The target was a SiaC family regulatory phosphoprotein domain-containing protein from Cytophagales.

Target sequence: MKSLFVAEKYYTPQVSFNIENSLFEITGESFSEYSMDFYEPILSWLEAYTQQYSQTILFNFKVSYFNTSSSRRFYEILKILDGYHKAAKGYVMVNWFASPDDMDMIESGEDFKEDFDMPFEIVLKERSLVA

Starting minibinder sequence: SRQEAIIEGIEKVLEEYRPEYKELPQEFRVLIRAKLMEMKHEGANEKLVSEFQELLDEFEPELDEEEKKLVNKLREVLQ

Predicted complex (target, then binder):
Amino acid sequence: MKSLFVAEKYYTPQVSFNIENSLFEITGESFSEYSMDFYEPILSWLEAYTQQYSQTILFNFKVSYFNTSSSRRFYEILKILDGYHKAAKGYVMVNWFASPDDMDMIESGEDFKEDFDMPFEIVLKERSLVA
Amino acid sequence: SRQEAIIEGIEKVLEEYRPEYKELPQEFRVLIRAKLMEMKHEGANEKLVSEFQELLDEFEPELDEEEKKLVNKLREVLQ
Repeated sequence: MKSLFVAEKYYTPQVSFNIENSLFEITGESFSEYSMDFYEPILSWLEAYTQQYSQTILFNFKVSYFNTSSSRRFYEILKILDGYHKAAKGYVMVNWFASPDDMDMIESGEDFKEDFDMPFEIVLKERSLVA
Repeated sequence: SRQEAIIEGIEKVLEEYRPEYKELPQEFRVLIRAKLMEMKHEGANEKLVSEFQELLDEFEPELDEEEKKLVNKLREVLQ
């Protein structure tokens, strides 16, 4: 498979899934009302990768804002990663980046974290990681 | 304003009923949080209030009695 890169746009984040270093990142803002058009190829790519490979996945959410439609897509991404972990196919670490003063983003990360078995950390960083 | 009161009301309910909130299905919890974040970003306008009510309706059949109490409190705030 080839690495996946999607450039950032007004309503949609940058996506960079680099298979050579196993670093998968979503960066920016995600607030399209019809997020499935954007995320469908990303979800399909991730499903194919997790079926074909047994490598480590370091998955970083560097998202400064997202809407409900995107939250549904993030939940789907995380279910794929947790399934990969539970099947013991490879090591997964999810990092959820949030500014220390952004309690809503922190609480959102905590809500996503609680029911998954895979390693999942809330990483407190200044906004420079998402600017 | 009414929109600010709605946002503050949602926050108060989620904190007051935190044990019930934590027992909600995970998908529902993350969507409630996302909707609150949208309202803080754009205001609790009529579109977002209606969408939140639809979200509550979507998940209510899956909930037990205690969880329905939380949902009913949220409905009261949204009215």

All structures and outcomes here were computed, not measured at the bench.

When Glu38→Gln was introduced into the starting binder, the predicted verdict for binding was a large impairment. Glu38, on the binder's third helix, had rested against target Asn67 and hydrogen-bonded to both the backbone and the side chain of target Thr68. With glutamine there, the binder could not be placed reliably on the target. The two side chains are nearly the same shape, so the site probably depended on the carboxylate, whose oxygens can both accept hydrogen bonds. The starting design remained the parent sequence, the one on which further changes were made.

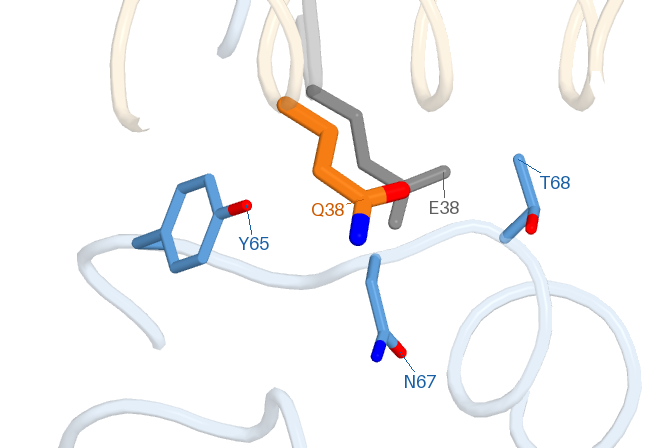
Glu38→Gln, with the old side chain in gray, the new one in orange, and target Tyr65, Asn67 and Thr68 in blue. Throughout, dashed lines are the polar contacts of just the one model drawn; the discussion ignores those that don't recur across predictions.

The complex with the binder bearing Glu38→Tyr was predicted to be far looser than with the parent sequence. Again no convincing binding mode emerged. Tyrosine has a hydroxyl to offer, but on the end of a bulky, neutral ring, which presumably could not reproduce the glutamate's hold on target Thr68.

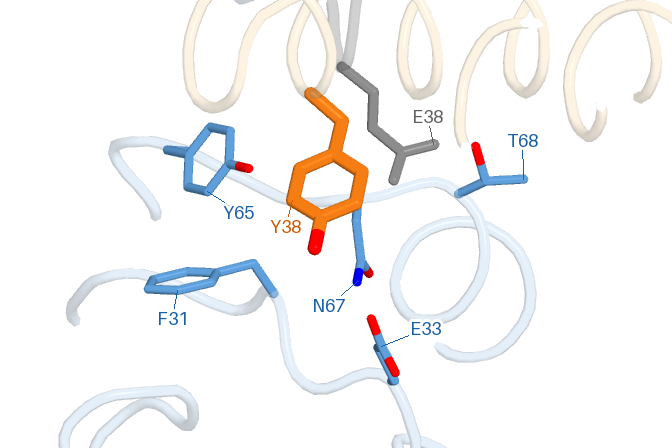
Glu38→Tyr near target Phe31, Glu33, Tyr65, Asn67 and Thr68.

A candidate combining Tyr21→Leu and Leu31→Tyr was set against the parent sequence, and its computed binding was far inferior. Binder Tyr21, on the second helix, had leaned on target Asp111 and hydrogen-bonded to it, while binder Leu31, on the third, lay against target Ser71 and Arg72. The candidate's placement was uncertain. Losing the hydroxyl at position 21 or crowding the surface at 31 could each have been responsible.

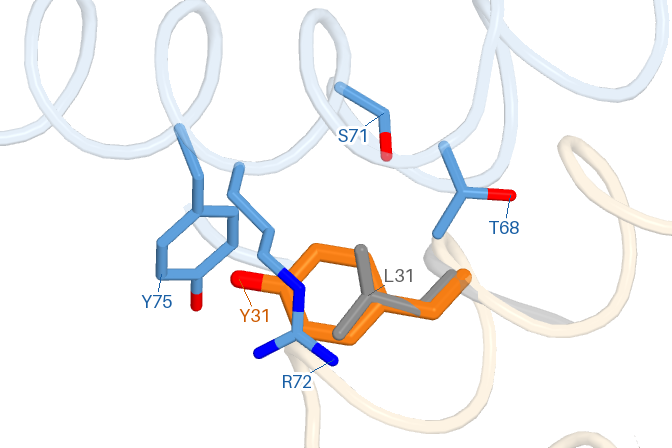
Leu31→Tyr beside target Thr68, Ser71, Arg72 and Tyr75.

Bearing Glu27→Ile and Glu38→Ser, the binder was expected to bind the target much less strongly. Glu27, early in the binder's third helix, had formed a salt bridge with target Arg72 and touched target Tyr75. Isoleucine cannot pair with a charge, and serine was probably too short to reach target Thr68 as Glu38 had. No dependable complex was obtained. The result agreed with the earlier changes at position 38, although the two effects could not be separated.

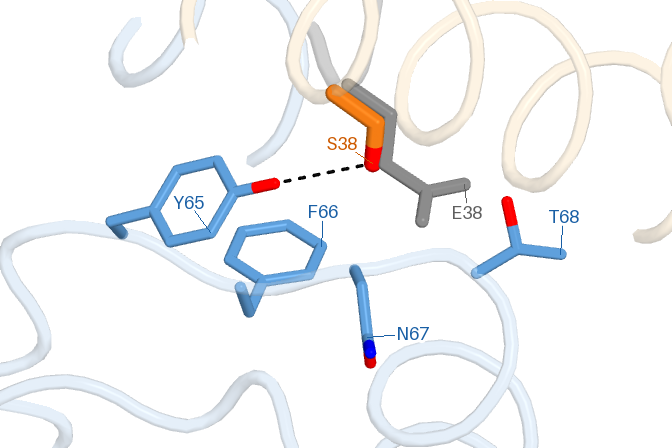
Glu38→Ser with target Tyr65, Phe66, Asn67 and Thr68.

With Arg18→Tyr and Gln26→Arg introduced together, the modelled verdict was impaired binding. Binder Arg18, on the second helix, had paired with target Glu107, whereas the tyrosine found no lasting partner. Binder Gln26, on the third, had nestled against target Tyr75 and Phe116 and hydrogen-bonded to the target backbone at Asp111 and Phe112. Arginine there merely touched target Asp115, and binder Tyr21 also stopped packing against target Asp111. A compact amide may have suited that niche better, though the lost salt bridge could have contributed too.

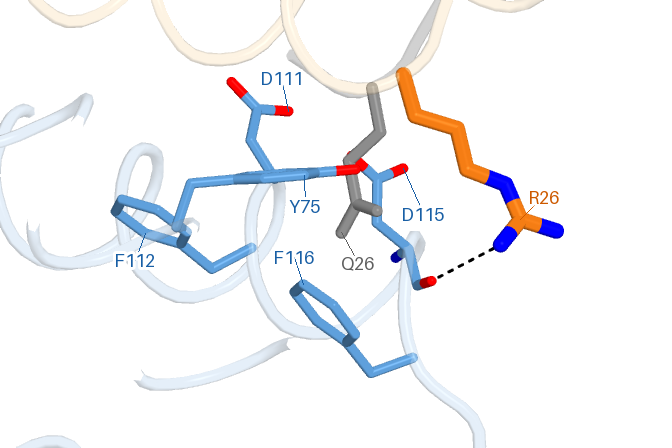
Gln26→Arg among target Tyr75, Asp111, Phe112, Asp115 and Phe116.

The complex formed with the Glu58→Phe binder was computed to be much looser than that of the parent sequence. Glu58 had reached from the binder's fourth helix to make a salt bridge with target Arg72, and the phenylalanine candidate had no well-defined position on the target. The likeliest reading was that this arginine needed a countercharge, which a hydrophobic ring could not supply.

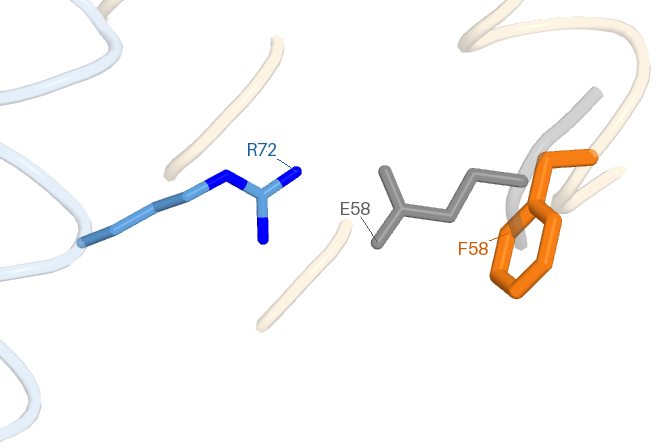
Glu58→Phe opposite target Arg72.

Compared with the parent sequence, the candidate carrying Ala34→Leu and Lys40→Arg was far inferior in predicted binding. Both positions lay on the binder's third helix, where Ala34 had sat against target Thr68 and Lys40 had lain along target Asp104, pairing with its charge. The new arrangement was too uncertain to interpret. Arginine keeps the charge, while leucine needs much more room than a methyl group, so crowding at 34 was a plausible but unproven cause.

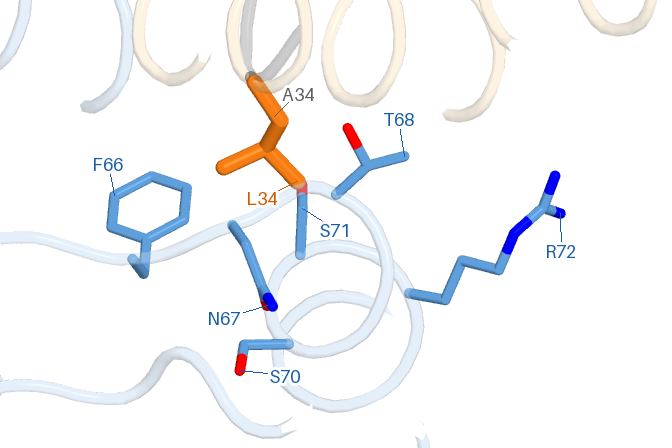
Ala34→Leu laid onto the pose of the parent sequence, near target Phe66, Asn67, Thr68 and Ser71.

With the Met37→His change, the binder was modelled as binding less strongly. Met37, on the third helix, had spanned target Phe66, Asp104 and Met105, and histidine kept only the contact with Asp104. A flexible, nonpolar side chain apparently fitted this small hydrophobic patch better than a rigid, polar ring. The starting design was still the parent sequence.

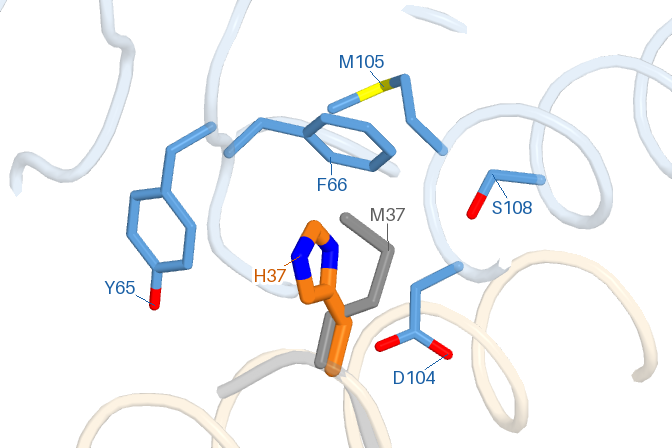
Met37→His facing target Phe66, Asp104, Met105 and Ser108.

When Lys35→Gln was introduced, the computed verdict for binding was improvement. Lys35, on the third helix, had touched target Thr68 and hydrogen-bonded to it through its own backbone. Glutamine kept the backbone bond but not the packing, and the salt bridge from binder Arg18 to target Glu107 also disappeared. These contacts did not explain the gain. The candidate became the parent sequence, carrying Gln35 forward.

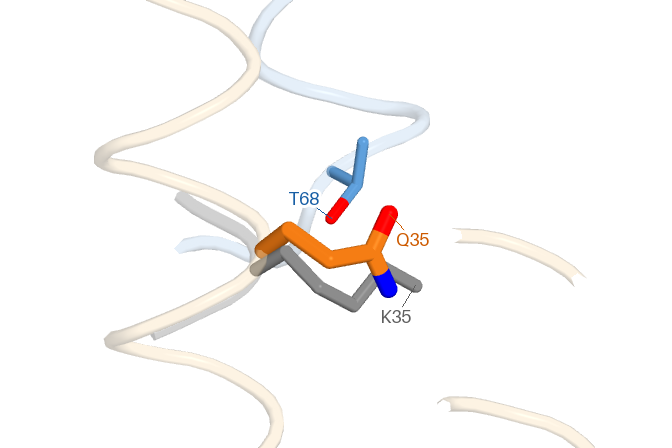
Lys35→Gln next to target Thr68.

The complex with the binder bearing His41→Arg was predicted to be tighter than with the new parent sequence. His41, late in the third helix, had rested on target Tyr65. Arginine preserved that contact and added a salt bridge to target Glu29. Elsewhere, binder Arg18 regained target Glu107, and the backbone of binder Val30 picked up a hydrogen bond to target Ser71. Arginine's reach and charge may have helped in this background, as may those more distant adjustments. Arg41 joined Gln35 in the parent sequence.

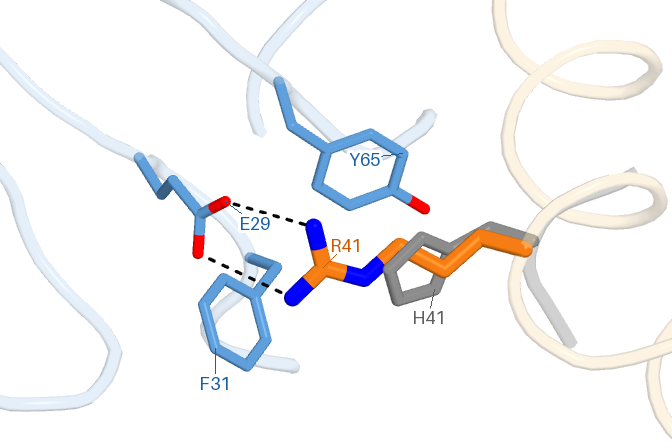
His41→Arg with target Glu29, Phe31 and Tyr65.

The Pro19→Glu candidate was set against the parent sequence, and its modelled binding was essentially indistinguishable. Neither residue at this second-helix position engaged the target consistently. Binder Gln35 gained a contact with target Thr68, while binder Arg18 lost its salt bridge to target Glu107 and binder Lys22 lost those to target Asp111 and Glu114. This suggested that those ion pairs contributed little. The change was not kept.

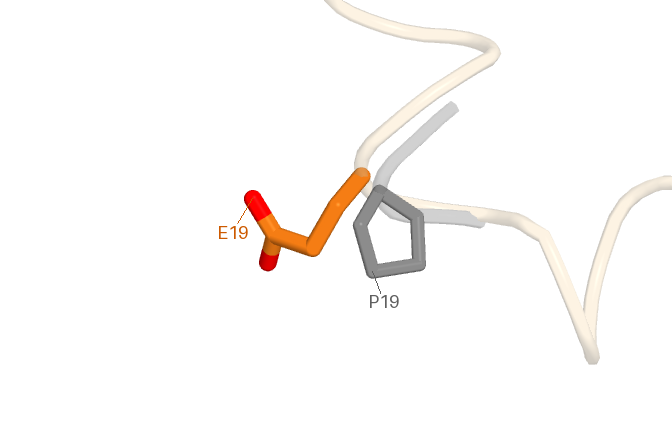
Pro19→Glu, with no target residue close enough to be drawn.

Bearing Gln53→Arg and Leu70→Phe, the binder was expected to bind the target more strongly. Position 53 lay on the fourth helix and position 70 on the fifth, and neither made a persistent target contact before or after. The interface therefore offered no explanation. An effect on the binder's own fold or overall charge was conceivable, but neither change could be credited alone. Both passed into the parent sequence.

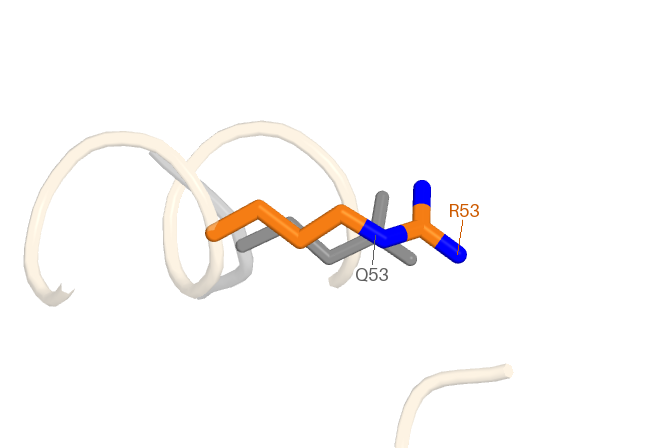
Gln53→Arg, with no target residue near enough to appear.

Once Glu27→Lys and Leu31→Lys were introduced, the predicted verdict was a severe impairment of binding. In the parent sequence, binder Glu27 lay against target Tyr75, and binder Leu31 against target Ser71 and Arg72. The candidate settled into no trustworthy orientation. Two new positive charges near target Arg72 may have been repelled, and the leucine's nonpolar packing may also have been missed.

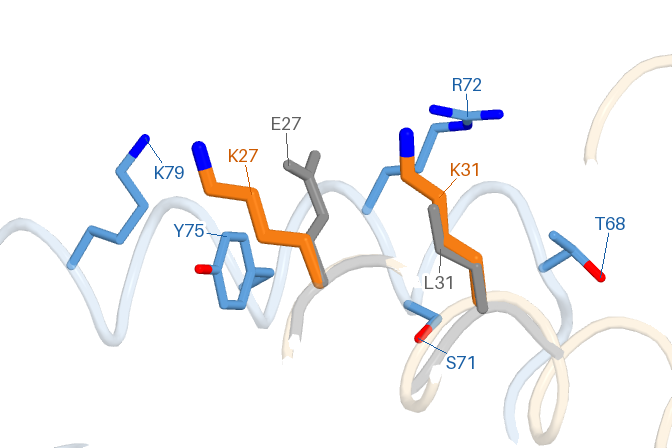
Glu27→Lys and Leu31→Lys laid onto the pose of the parent sequence, near target Ser71, Arg72, Tyr75 and Lys79.

The complex formed with the Val30→Ser binder was computed to be about as tight as that of the parent sequence. Val30, on the third helix, had contacted target Asp111 and Phe112, with its backbone bonded to target Ser71. Serine retained only Phe112. Nearby, binder Gln26 gave up its bonds to the target backbone at Asp111 and Phe112, traded packing for a hydrogen bond at target Tyr75, and touched target Asp115, which also bonded to the backbone of binder Glu27. These new contacts perhaps offset the losses. Valine stayed in the parent sequence.

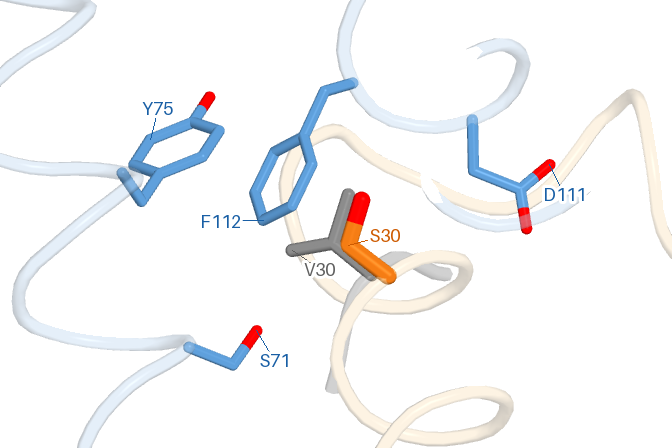
Val30→Ser among target Ser71, Tyr75, Asp111 and Phe112.

Set against the parent sequence, the Arg33→Leu candidate showed far inferior predicted binding. Arg33, midway along the third helix, had lain across target Glu107 and Ser108 and formed salt bridges with target Glu107 and Asp111. Leucine preserved the packing but neither bridge. Binder Gln26 gained a contact with target Asp115, but binder Tyr21 no longer packed against target Asp111, and binder Lys22 and Gln26 lost their links to target Glu114. Since the local packing survived, the arginine's charge was probably what mattered on this acidic helix.

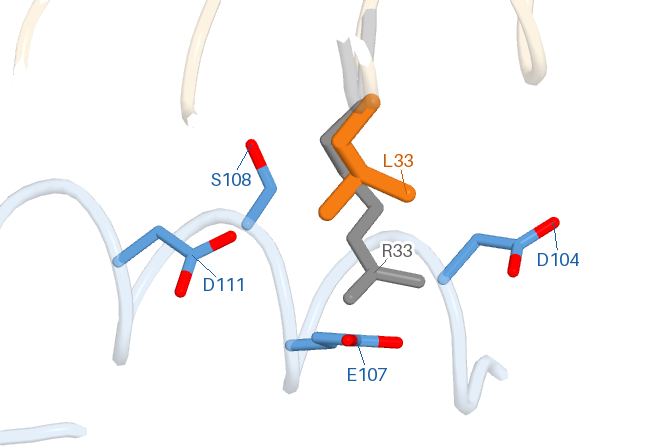
Arg33→Leu facing target Asp104, Glu107, Ser108 and Asp111.

Carrying Arg33→Asn and Ala34→Thr, the binder was modelled as binding much less strongly. It could not be positioned with any certainty. Asparagine is short and neutral, so it could not replace the salt bridges to target Glu107 and Asp111, and a branched threonine may have crowded target Thr68 where alanine had fitted. Losing the arginine had already proved costly alone, so this said little about threonine itself.

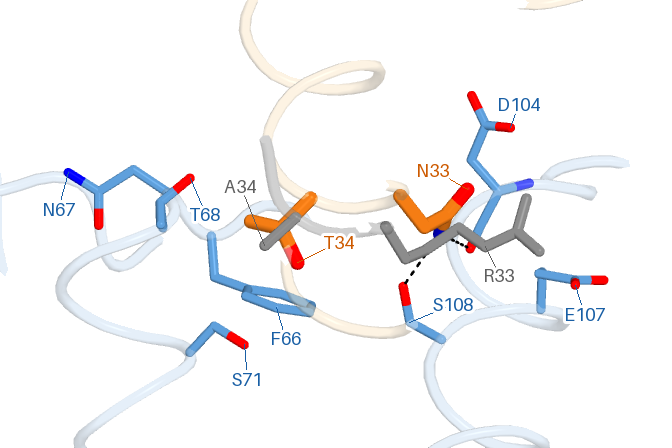
Arg33→Asn and Ala34→Thr near target Phe66, Thr68, Ser71, Glu107 and Ser108.

When Lys22→Asn was introduced, the computed verdict for binding was no appreciable change. Lys22, on the second helix, had paired with target Asp111 and Glu114, while asparagine made no regular contact. In the parent sequence, binder Arg29 served the same two carboxylates, which may have made the lysine redundant. The change was not carried forward.

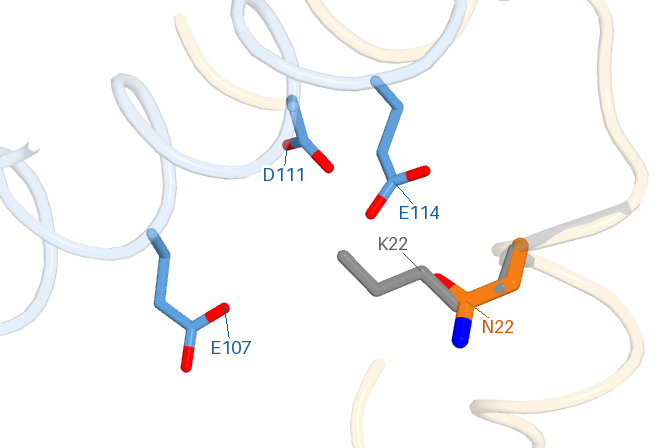
Lys22→Asn with target Glu107, Asp111 and Glu114.

The complex with the binder bearing Arg41→His was predicted to be little different in strength from that of the parent sequence. The reversion removed the salt bridge to target Glu29 and kept the contact with target Tyr65. Arginine's earlier advantage thus did not reappear with binder Arg53 and Phe70 present, suggesting that the bridge was at most a context-dependent benefit. Arg41 was retained.

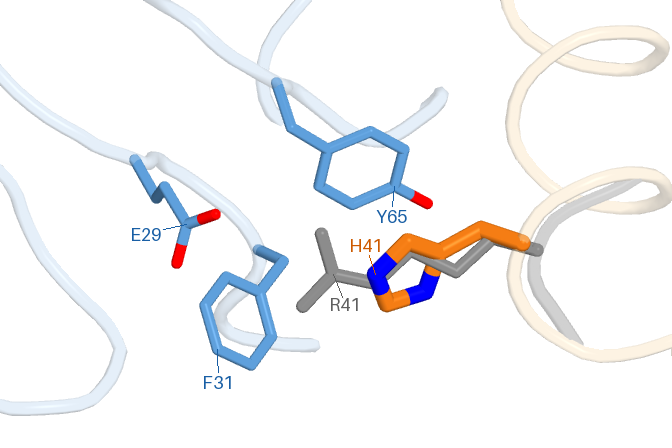
Arg41→His beside target Glu29, Phe31 and Tyr65.

The best design overall carried Lys35→Gln, His41→Arg, Gln53→Arg and Leu70→Phe. Its interface was modelled with confidence, and its predicted binding was far better than that of the starting binder.

Final sequence: SRQEAIIEGIEKVLEEYRPEYKELPQEFRVLIRAQLMEMKREGANEKLVSEFRELLDEFEPELDEEEKKFVNKLREVLQ

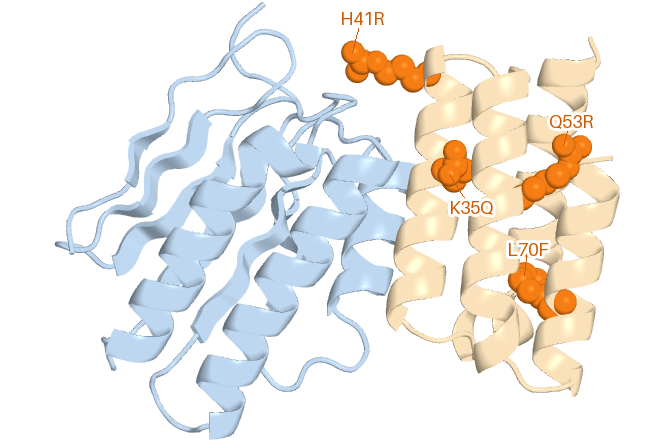
The whole final complex, with the target in pale blue, the binder in pale orange and the side chains that differ from the start as orange spheres.

Taken together, the predictions favored a binder whose third helix matched each part of the target's surface. The clearest preferences were for glutamate at binder position 38 to hydrogen-bond with target Thr68, arginine at 33 to pair with target Glu107 and Asp111, a flexible nonpolar residue at 37 against target Phe66, and, from the fourth helix, glutamate at 58 opposite target Arg72. Paired changes argued less firmly for keeping the binder's amide at 26, leucine at 31 and small side chain at 34. Binder positions 19, 22 and 30 tolerated the polar replacements tried, position 41 accepted arginine or histidine against target Tyr65, and glutamine was preferred to lysine at 35. Binder Arg53 and Phe70 were favored as a pair, away from the interface. The predictions disfavored removing the charges at binder positions 33, 38 and 58, putting a polar ring at 37 and, more tentatively, adding bulk beside target Thr68 or positive charge beside target Arg72.